Engineer: The target is an endonuclease domain-containing protein from a Candidatus Dojkabacteria bacterium, possibly just one domain of it: MILNYNPSLKDKAKKLRKNMTWSEAKLWVKLKNKQLGYDFHRQKPIDEYIVDFFCPELNLIIELDGTSHTEEKYEYDLKRQIKLESLGLKFLRFSEIDVKDRINDVIYTIEHWIESQQ

The starting design is a 94-residue minibinder: MQEELAEIEVKYILKLWKLAREYLGPEGAIKVMRETLSGKYSNDPMENAILALEKQFEKLAKKDPKKAEEAYEKAKKIYEEYQEEVKKVKEENQ

Modelled complex:
């Protein structure tokens, strides 16, 4: 159970779910309806952040990284990831290009990670 | 104690990233940052930051060995300071 729920993020997460990128939508098609055996949520508020995909049973966050990032964006992501990892959550990161061009490799990586947790 | 260790880890990874910017320029720094967060080498962000940085310093050493040696010494000092702060926090929480 996630300890820090922020109600003001609920509206922001709702807007993000309406405006998914093409890569987010492509990955969601593969994750939804427990297709990998686990229930994933998209644009989930956790602590003071919103994460792209989250599986509560696995404590797993999956994040898609775009191709255009500033150093300030990376500094923000560092603080966010280390804080969420300190709460017991785990991260997998994929580039949007990998999702667009190599979705089967992305799914294989996720499946392999899941198997390694058993 | 976990929150204190996380804050120390952020602090020192940011120092390593600034060092990357200083010696490798903005494009090299971005590569180190991306590899740090992707978990390319390890599940430990500090270890990823060090290994990502060292890999770029190997490239620098081929072009400017003295500059690379200077960069290695600064990275080593940053990592040693990190280890000292981690040690203090763990001792204070015994």
């Amino acid at each position: 159970m996630i300890l820090n729920y922020n109600p003001s993020l609920k509206d922001k997460a709702k807007k993000l779910r309406k405006n998914m990128t093409w890569s987010e939508a492509k990955l969601w098609v593969k994750l939804k309806n427990k297709q990998l055996g686990y229930d994933f949520h998209r644009q989930k508020p956790i602590d003071e952040y919103i994460v792209d995909f989250f599986c509560p049973e696995l404590n797993l966050i999956i994040e898609l990284d775009g191709t255009s990032h500033t150093e300030e964006k990376y500094e923000y992501d560092l603080k966010r990831q280390i804080k969420l990892e300190s709460l017991g959550l785990k991260f997998l990161r994929f580039s949007e290009i990998d999702v667009k061009d190599r979705i089967n490799d992305v799914i294989y990586t996720i499946e392999h990670w899941i198997e390694s947790q058993q | 104690m976990q929150e204190e260790l996380a804050e120390i880890e952020v602090k020192y990874i940011l120092k390593l990233w600034k060092l990357a910017r200083e010696y490798l320029g903005p494009e090299g720094a971005i590569k180190v940052m991306r590899e740090t967060l992707s978990g390319k080498y390890s599940n430990d962000p500090m270890e990823n930051a060090i290994l990502a940085l060292e890999k770029q310093f190997e490239k620098l050493a081929k072009k400017d060995p003295k500059k690379a040696e200077e960069a290695y010494e600064k990275a080593k000092k940053i990592y040693e300071e990190y280890q000292e702060e981690v040690k203090k926090v763990k001792e204070e929480n015994q």

How does it sit?

Analyst: Its first two helices lie against the target helix running through Glu71, Tyr74, Leu78 and Ile82. Binder Val10, Ile13, Leu14 and Trp17 come from the first helix, and Ile30, Met33, Arg34 and Leu37 from the second. All structures and binding outcomes here are computed, not measured.

Engineer: In the first trial, do I13T and L14K together favour predicted binding or disfavour it?

Analyst: They favour it, and this becomes the template, the design that further mutations build on. Binder Thr13 keeps isoleucine's contact with target Leu78. Lys14 gives up leucine's packing on Glu75 and Leu78 and lies near the like-charged Lys79. Farther along, binder Ser38 gains a backbone hydrogen bond to target Arg93, and Lys40 meets Phe94. Those additions may explain the gain, but neither mutation can be credited alone.

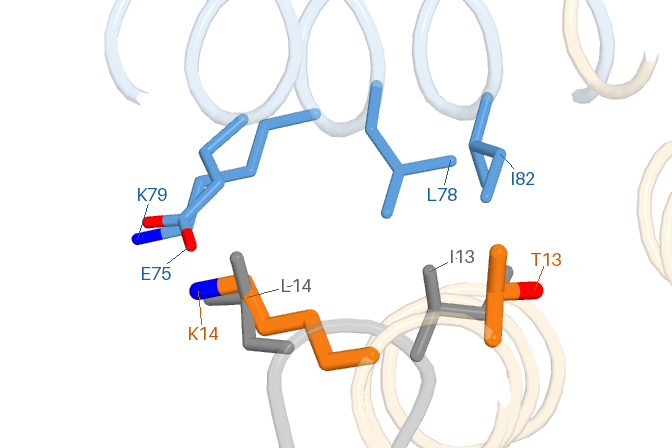
I13T and L14K near target Glu75, Leu78 and Lys79, with old side chains gray, new ones orange and target residues blue. In every panel, a dashed line is a polar contact in that particular model; the text follows the consensus of the predictions, so the two can differ.

Engineer: If the template carried V10F and G39F, would modelled binding get stronger?

Analyst: No, it would weaken greatly. Binder Phe10 adds target Leu78 to valine's contacts with Lys79 and Ile82, and Phe39, in a loop, reaches Glu85. But the new contacts with Arg93 and Phe94 disappear. Replacing a flexible glycine may disturb that loop.

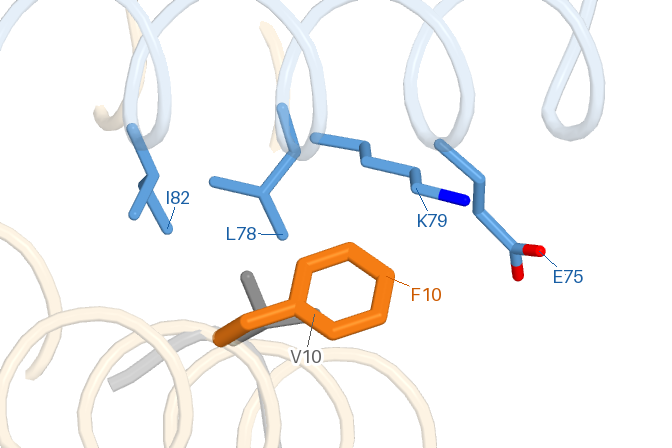
V10F beside target Leu78, Lys79 and Ile82.

Engineer: Does V10Y make a better or a worse binder in the predictions?

Analyst: A worse one. Tyrosine also reaches target Leu78 while keeping Lys79 and Ile82, and binder Ile30 loses touch with Glu71. The ring may be too bulky to sit comfortably between the helices.

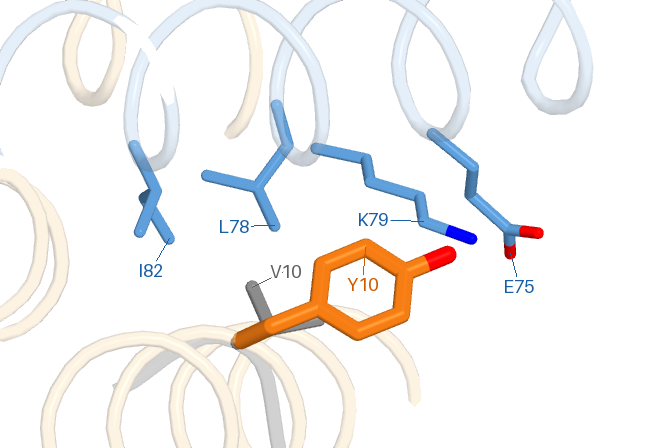
V10Y beside target Leu78, Lys79 and Ile82.

Engineer: Is the variant with L37N and N43Q expected to bind more strongly or more weakly than the template?

Analyst: Far more weakly, and no reliable pose emerges. In the template, binder Leu37 nestles against target Asp77, Leu78 and Gln81, while Asn43 in the loop touches Lys90. A polar asparagine probably replaces leucine's packing poorly, though either mutation could be responsible.

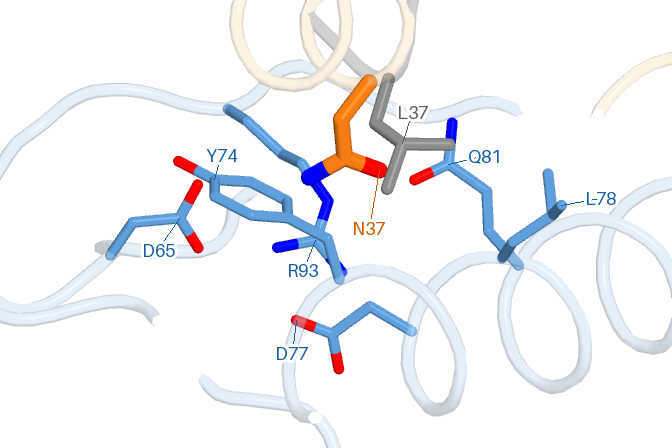
L37N laid onto the template's pose, near target Asp77, Leu78 and Gln81.

Engineer: What do P26S and L37V do to predicted affinity?

Analyst: They lower it sharply, and the binder's placement becomes uncertain. Binder Pro26 only grazes target Glu71, so suspicion falls on position 37. Valine is hydrophobic, but shorter than leucine and less suited to a helix.

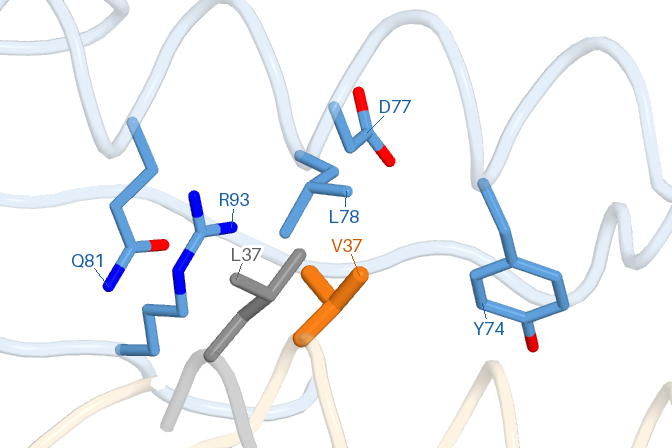
L37V near target Asp77, Leu78 and Gln81.

Engineer: Does V10L give the target a stronger predicted partner?

Analyst: No, a weaker one. Like the aromatics, leucine adds a contact with target Leu78, and binder Glu9 ends up near the like-charged Glu85. Even modest extra bulk seems unwelcome here, so more contact need not mean a better fit.

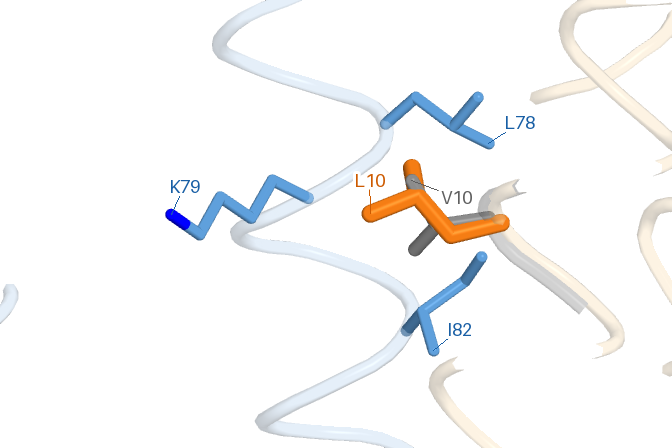
V10L beside target Leu78, Lys79 and Ile82.

Engineer: Does W17F favour or disfavour computed binding?

Analyst: It strongly disfavours it. Binder Trp17, on the first helix, spans target Tyr74, Glu75 and Leu78, whereas phenylalanine keeps only Leu78. Tryptophan's broad double ring appears necessary to cover that surface.

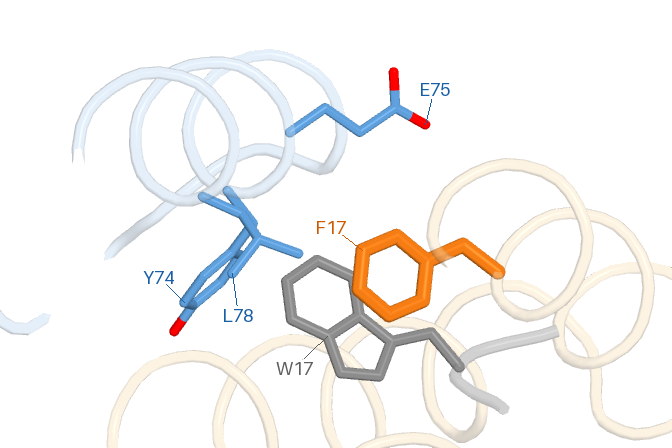
W17F facing target Tyr74, Glu75 and Leu78.

Engineer: With R21H and M33Q, would predicted binding strengthen?

Analyst: No, it would fall a long way. Binder Arg21 forms a salt bridge with target Glu71, which the shorter, mostly neutral histidine hardly reaches. Gln33 keeps methionine's contact with Tyr74 but loses Glu71. Binder Lys14 gains a salt bridge to Glu75, which apparently cannot offset the loosened grip on Glu71.

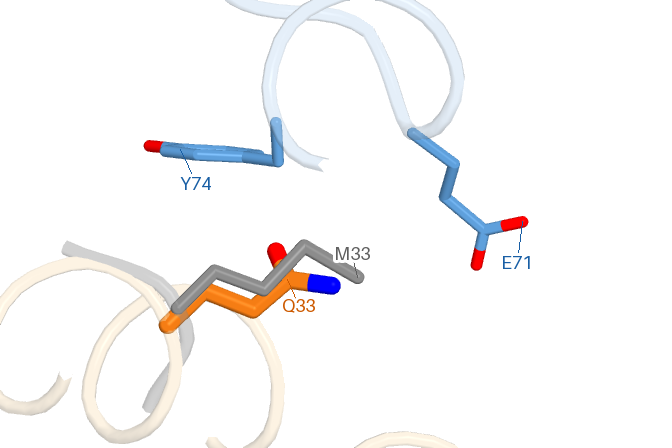
M33Q beside target Glu71 and Tyr74.

Engineer: Do W17L and P45A make a better or a worse modelled binder?

Analyst: A much worse one. Binder Leu17 loses target Tyr74 and Glu75 and only brushes Leu78. On the third helix, Ala45 touches Ile82 where proline touched Glu85. Given the result with W17F, losing tryptophan is the likelier cause.

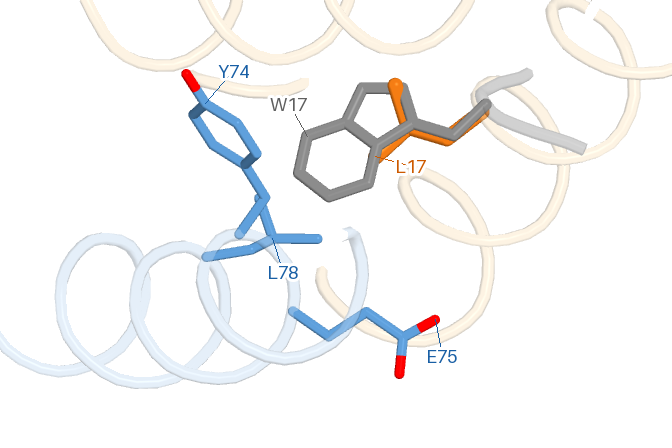
W17L facing target Tyr74, Glu75 and Leu78.

Engineer: Is the variant with N43A and P45E predicted to be stronger or weaker than the template?

Analyst: Much weaker, with no trustworthy pose. Alanine removes the binder amide that lies against target Lys90, and glutamate puts a negative charge where proline meets target Glu85. Repulsion is plausible, but the two effects cannot be separated.

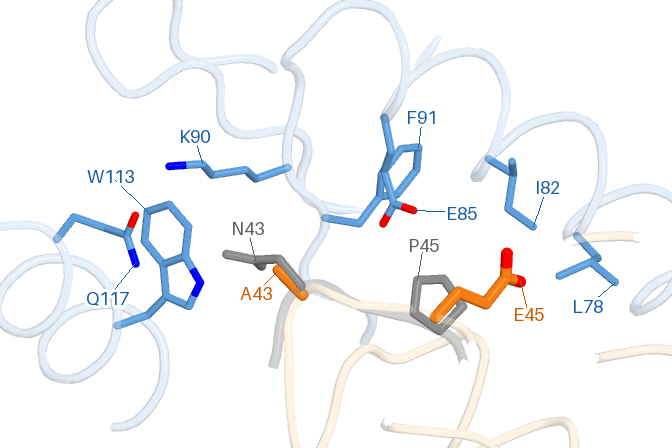
N43A and P45E laid onto the template's pose, near target Glu85 and Lys90.

Engineer: What do M33F and L37Y do to expected affinity?

Analyst: They lower it greatly, and the binder finds no dependable position. Binder Met33 and Leu37 sit a helical turn apart, covering target Glu71, Tyr74 and Leu78 between them. Two rigid rings may crowd that stretch.

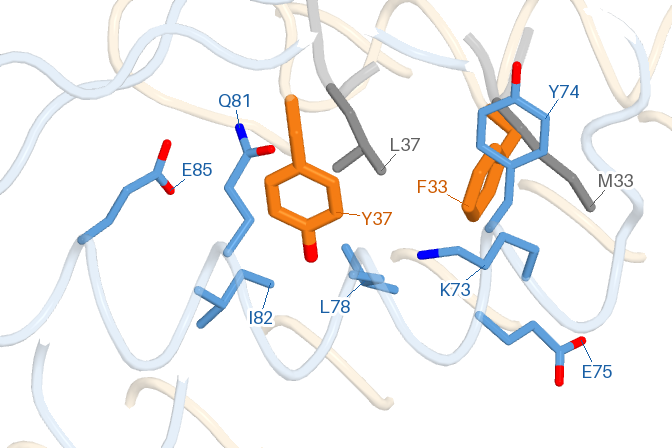
M33F and L37Y laid onto the template's pose, near target Tyr74, Leu78 and Gln81.

Engineer: Does P45S give the target a stronger partner in the predictions?

Analyst: Yes, a stronger one, and it joins I13T and L14K in the template. Proline only rests against target Glu85. Serine hydrogen-bonds to Gln81 and Glu85 through its side chain, and to Glu85 through its backbone too, where proline has no amide hydrogen to offer. Binder Asn43 also gains a hydrogen bond to target Gln117. These bonds seem to outweigh binder Asp44 coming near Glu85.

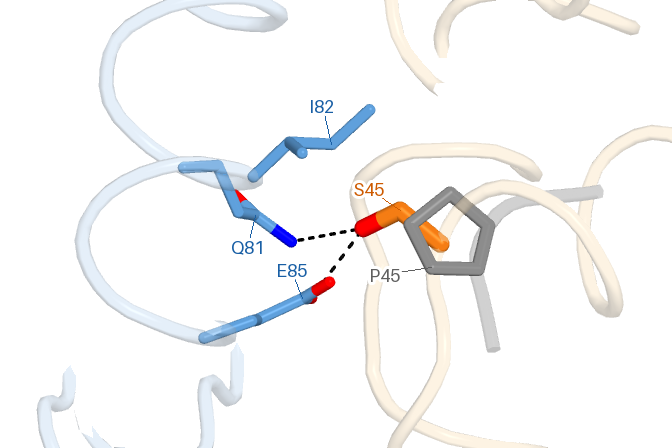
P45S beside target Gln81, Ile82 and Glu85.

Engineer: Does L37F favour or disfavour modelled binding?

Analyst: It heavily disfavours it. The ring keeps target Asp77 and Leu78 and reaches Tyr74 and Arg93, but loses Gln81, including the backbone hydrogen bond. The binder shifts, and its Ser38, Lys40 and Asn43 lose their contacts with the target strand at Arg93, Phe94 and Lys90. Hydrophobicity alone seems insufficient without leucine's shape.

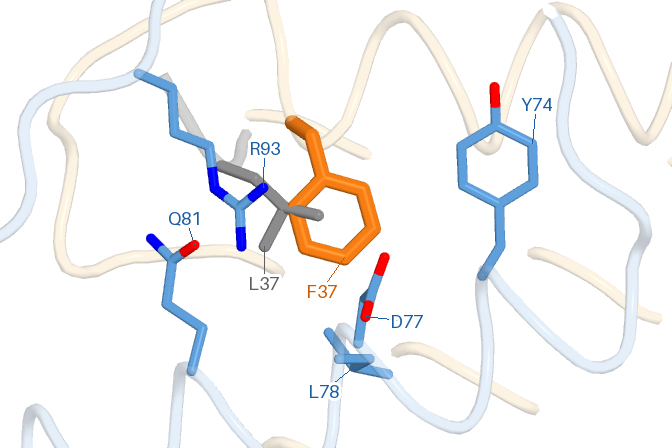
L37F among target Tyr74, Asp77, Leu78, Gln81 and Arg93.

Engineer: If the binder carried E3D, would predicted binding get stronger?

Analyst: No, it would stay about the same, so the template keeps Glu3. Near the start of the first helix, aspartate forms a salt bridge with target Lys83, which glutamate scarcely touches. A charge pair at the edge may gain little because water competes for both partners.

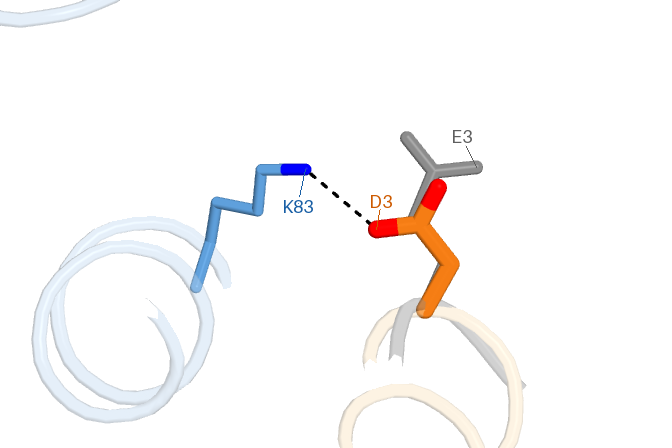
E3D beside target Lys83.

Engineer: Are A6I and S38V expected to make a better or a worse binder?

Analyst: A far worse one. Binder Ile6 presses on target Ile82 and Ser86, which alanine only skims. But Val38, ending the second helix, loses serine's backbone hydrogen bond to Arg93, and the following loop lets go of Lys90, Phe94 and Gln117. Either added bulk could be unseating it.

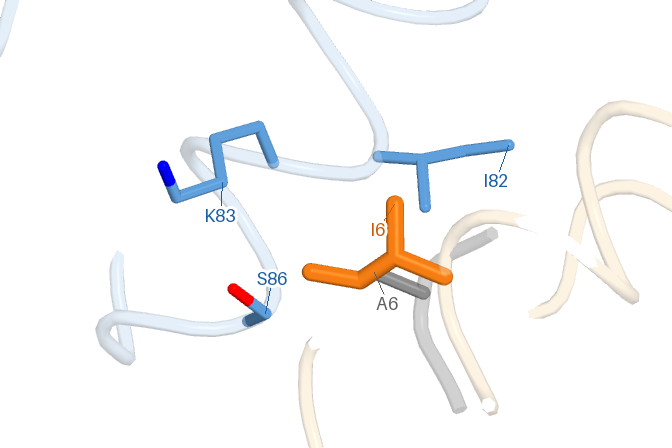
A6I near target Ile82, Lys83 and Ser86.

Engineer: Is the L37D variant a stronger or weaker predicted binder than the template?

Analyst: Far weaker, without a convincing pose. Aspartate would remove leucine's hydrophobic packing on target Leu78 and put a negative charge beside Asp77, and both are probably costly.

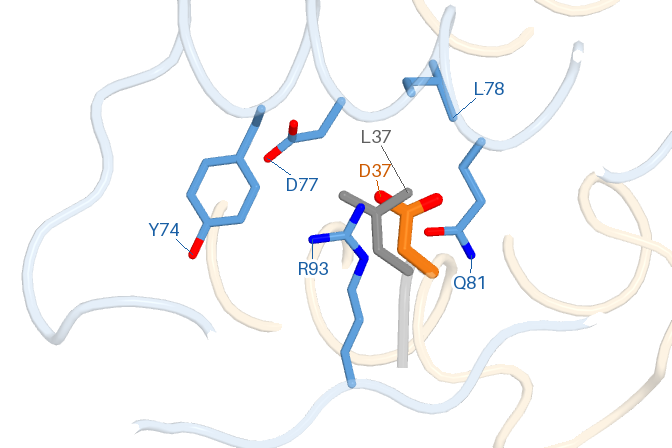
L37D laid onto the template's pose, near target Asp77, Leu78 and Gln81.

Engineer: What do R34M and L37R do to computed affinity?

Analyst: They lower it steeply. Binder Met34 rests on target Tyr74, which arginine only grazes in the template. Arg37 forms salt bridges with Asp65 and Asp77, but gives up packing on Leu78 and approaches the positive Arg93. The charge pairs seem a poor substitute for leucine's fit, though R34M may contribute.

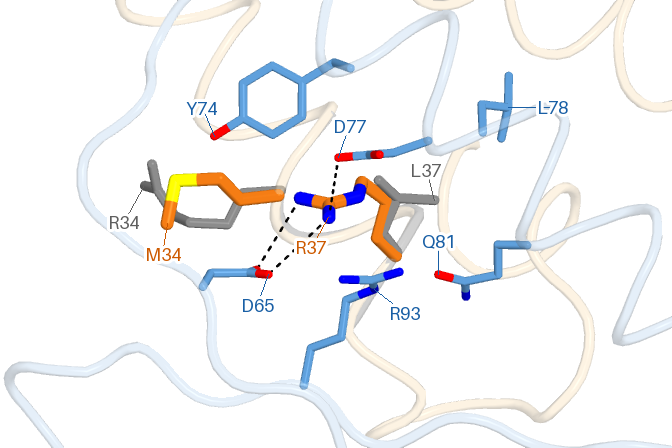
R34M and L37R near target Asp65, Tyr74, Asp77 and Arg93.

Engineer: Which design comes out best?

Analyst: The one with I13T, L14K and P45S, predicted to bind far better than the start: MQEELAEIEVKYTKKLWKLAREYLGPEGAIKVMRETLSGKYSNDSMENAILALEKQFEKLAKKDPKKAEEAYEKAKKIYEEYQEEVKKVKEENQ

Its modelled interface is confident, and here binder Lys14 forms a salt bridge with target Glu75.

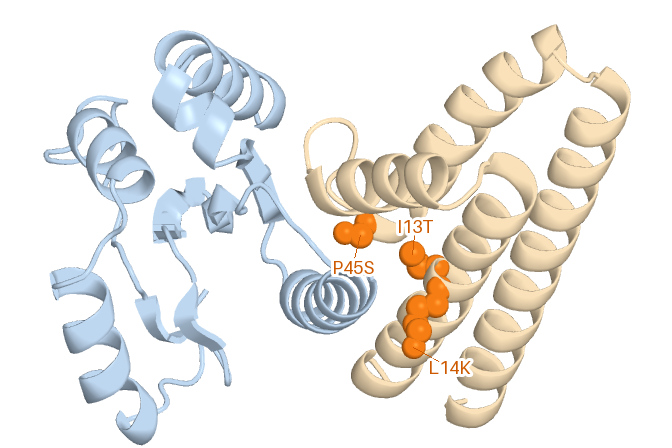
The final complex, with the target pale blue, the binder pale orange and side chains that differ from the start as orange spheres.

Engineer: What does this target want from a binder?

Analyst: The predictions favour a close fit around target Tyr74 and Leu78, with binder Trp17 supplying a broad ring and Leu37 a medium-sized hydrophobic side chain. They favour compact Val10 against Ile82, Thr13 and Lys14 as a pair, and a small hydrogen-bond donor, Ser45, facing Gln81 and Glu85. On evidence from paired mutations, they also support keeping Arg21 and Met33 at Glu71, and Ser38, Gly39 and Asn43 along the target strand. They disfavour enlarging position 10, shrinking position 17, every replacement tried at 37, and probably a negative charge at 45.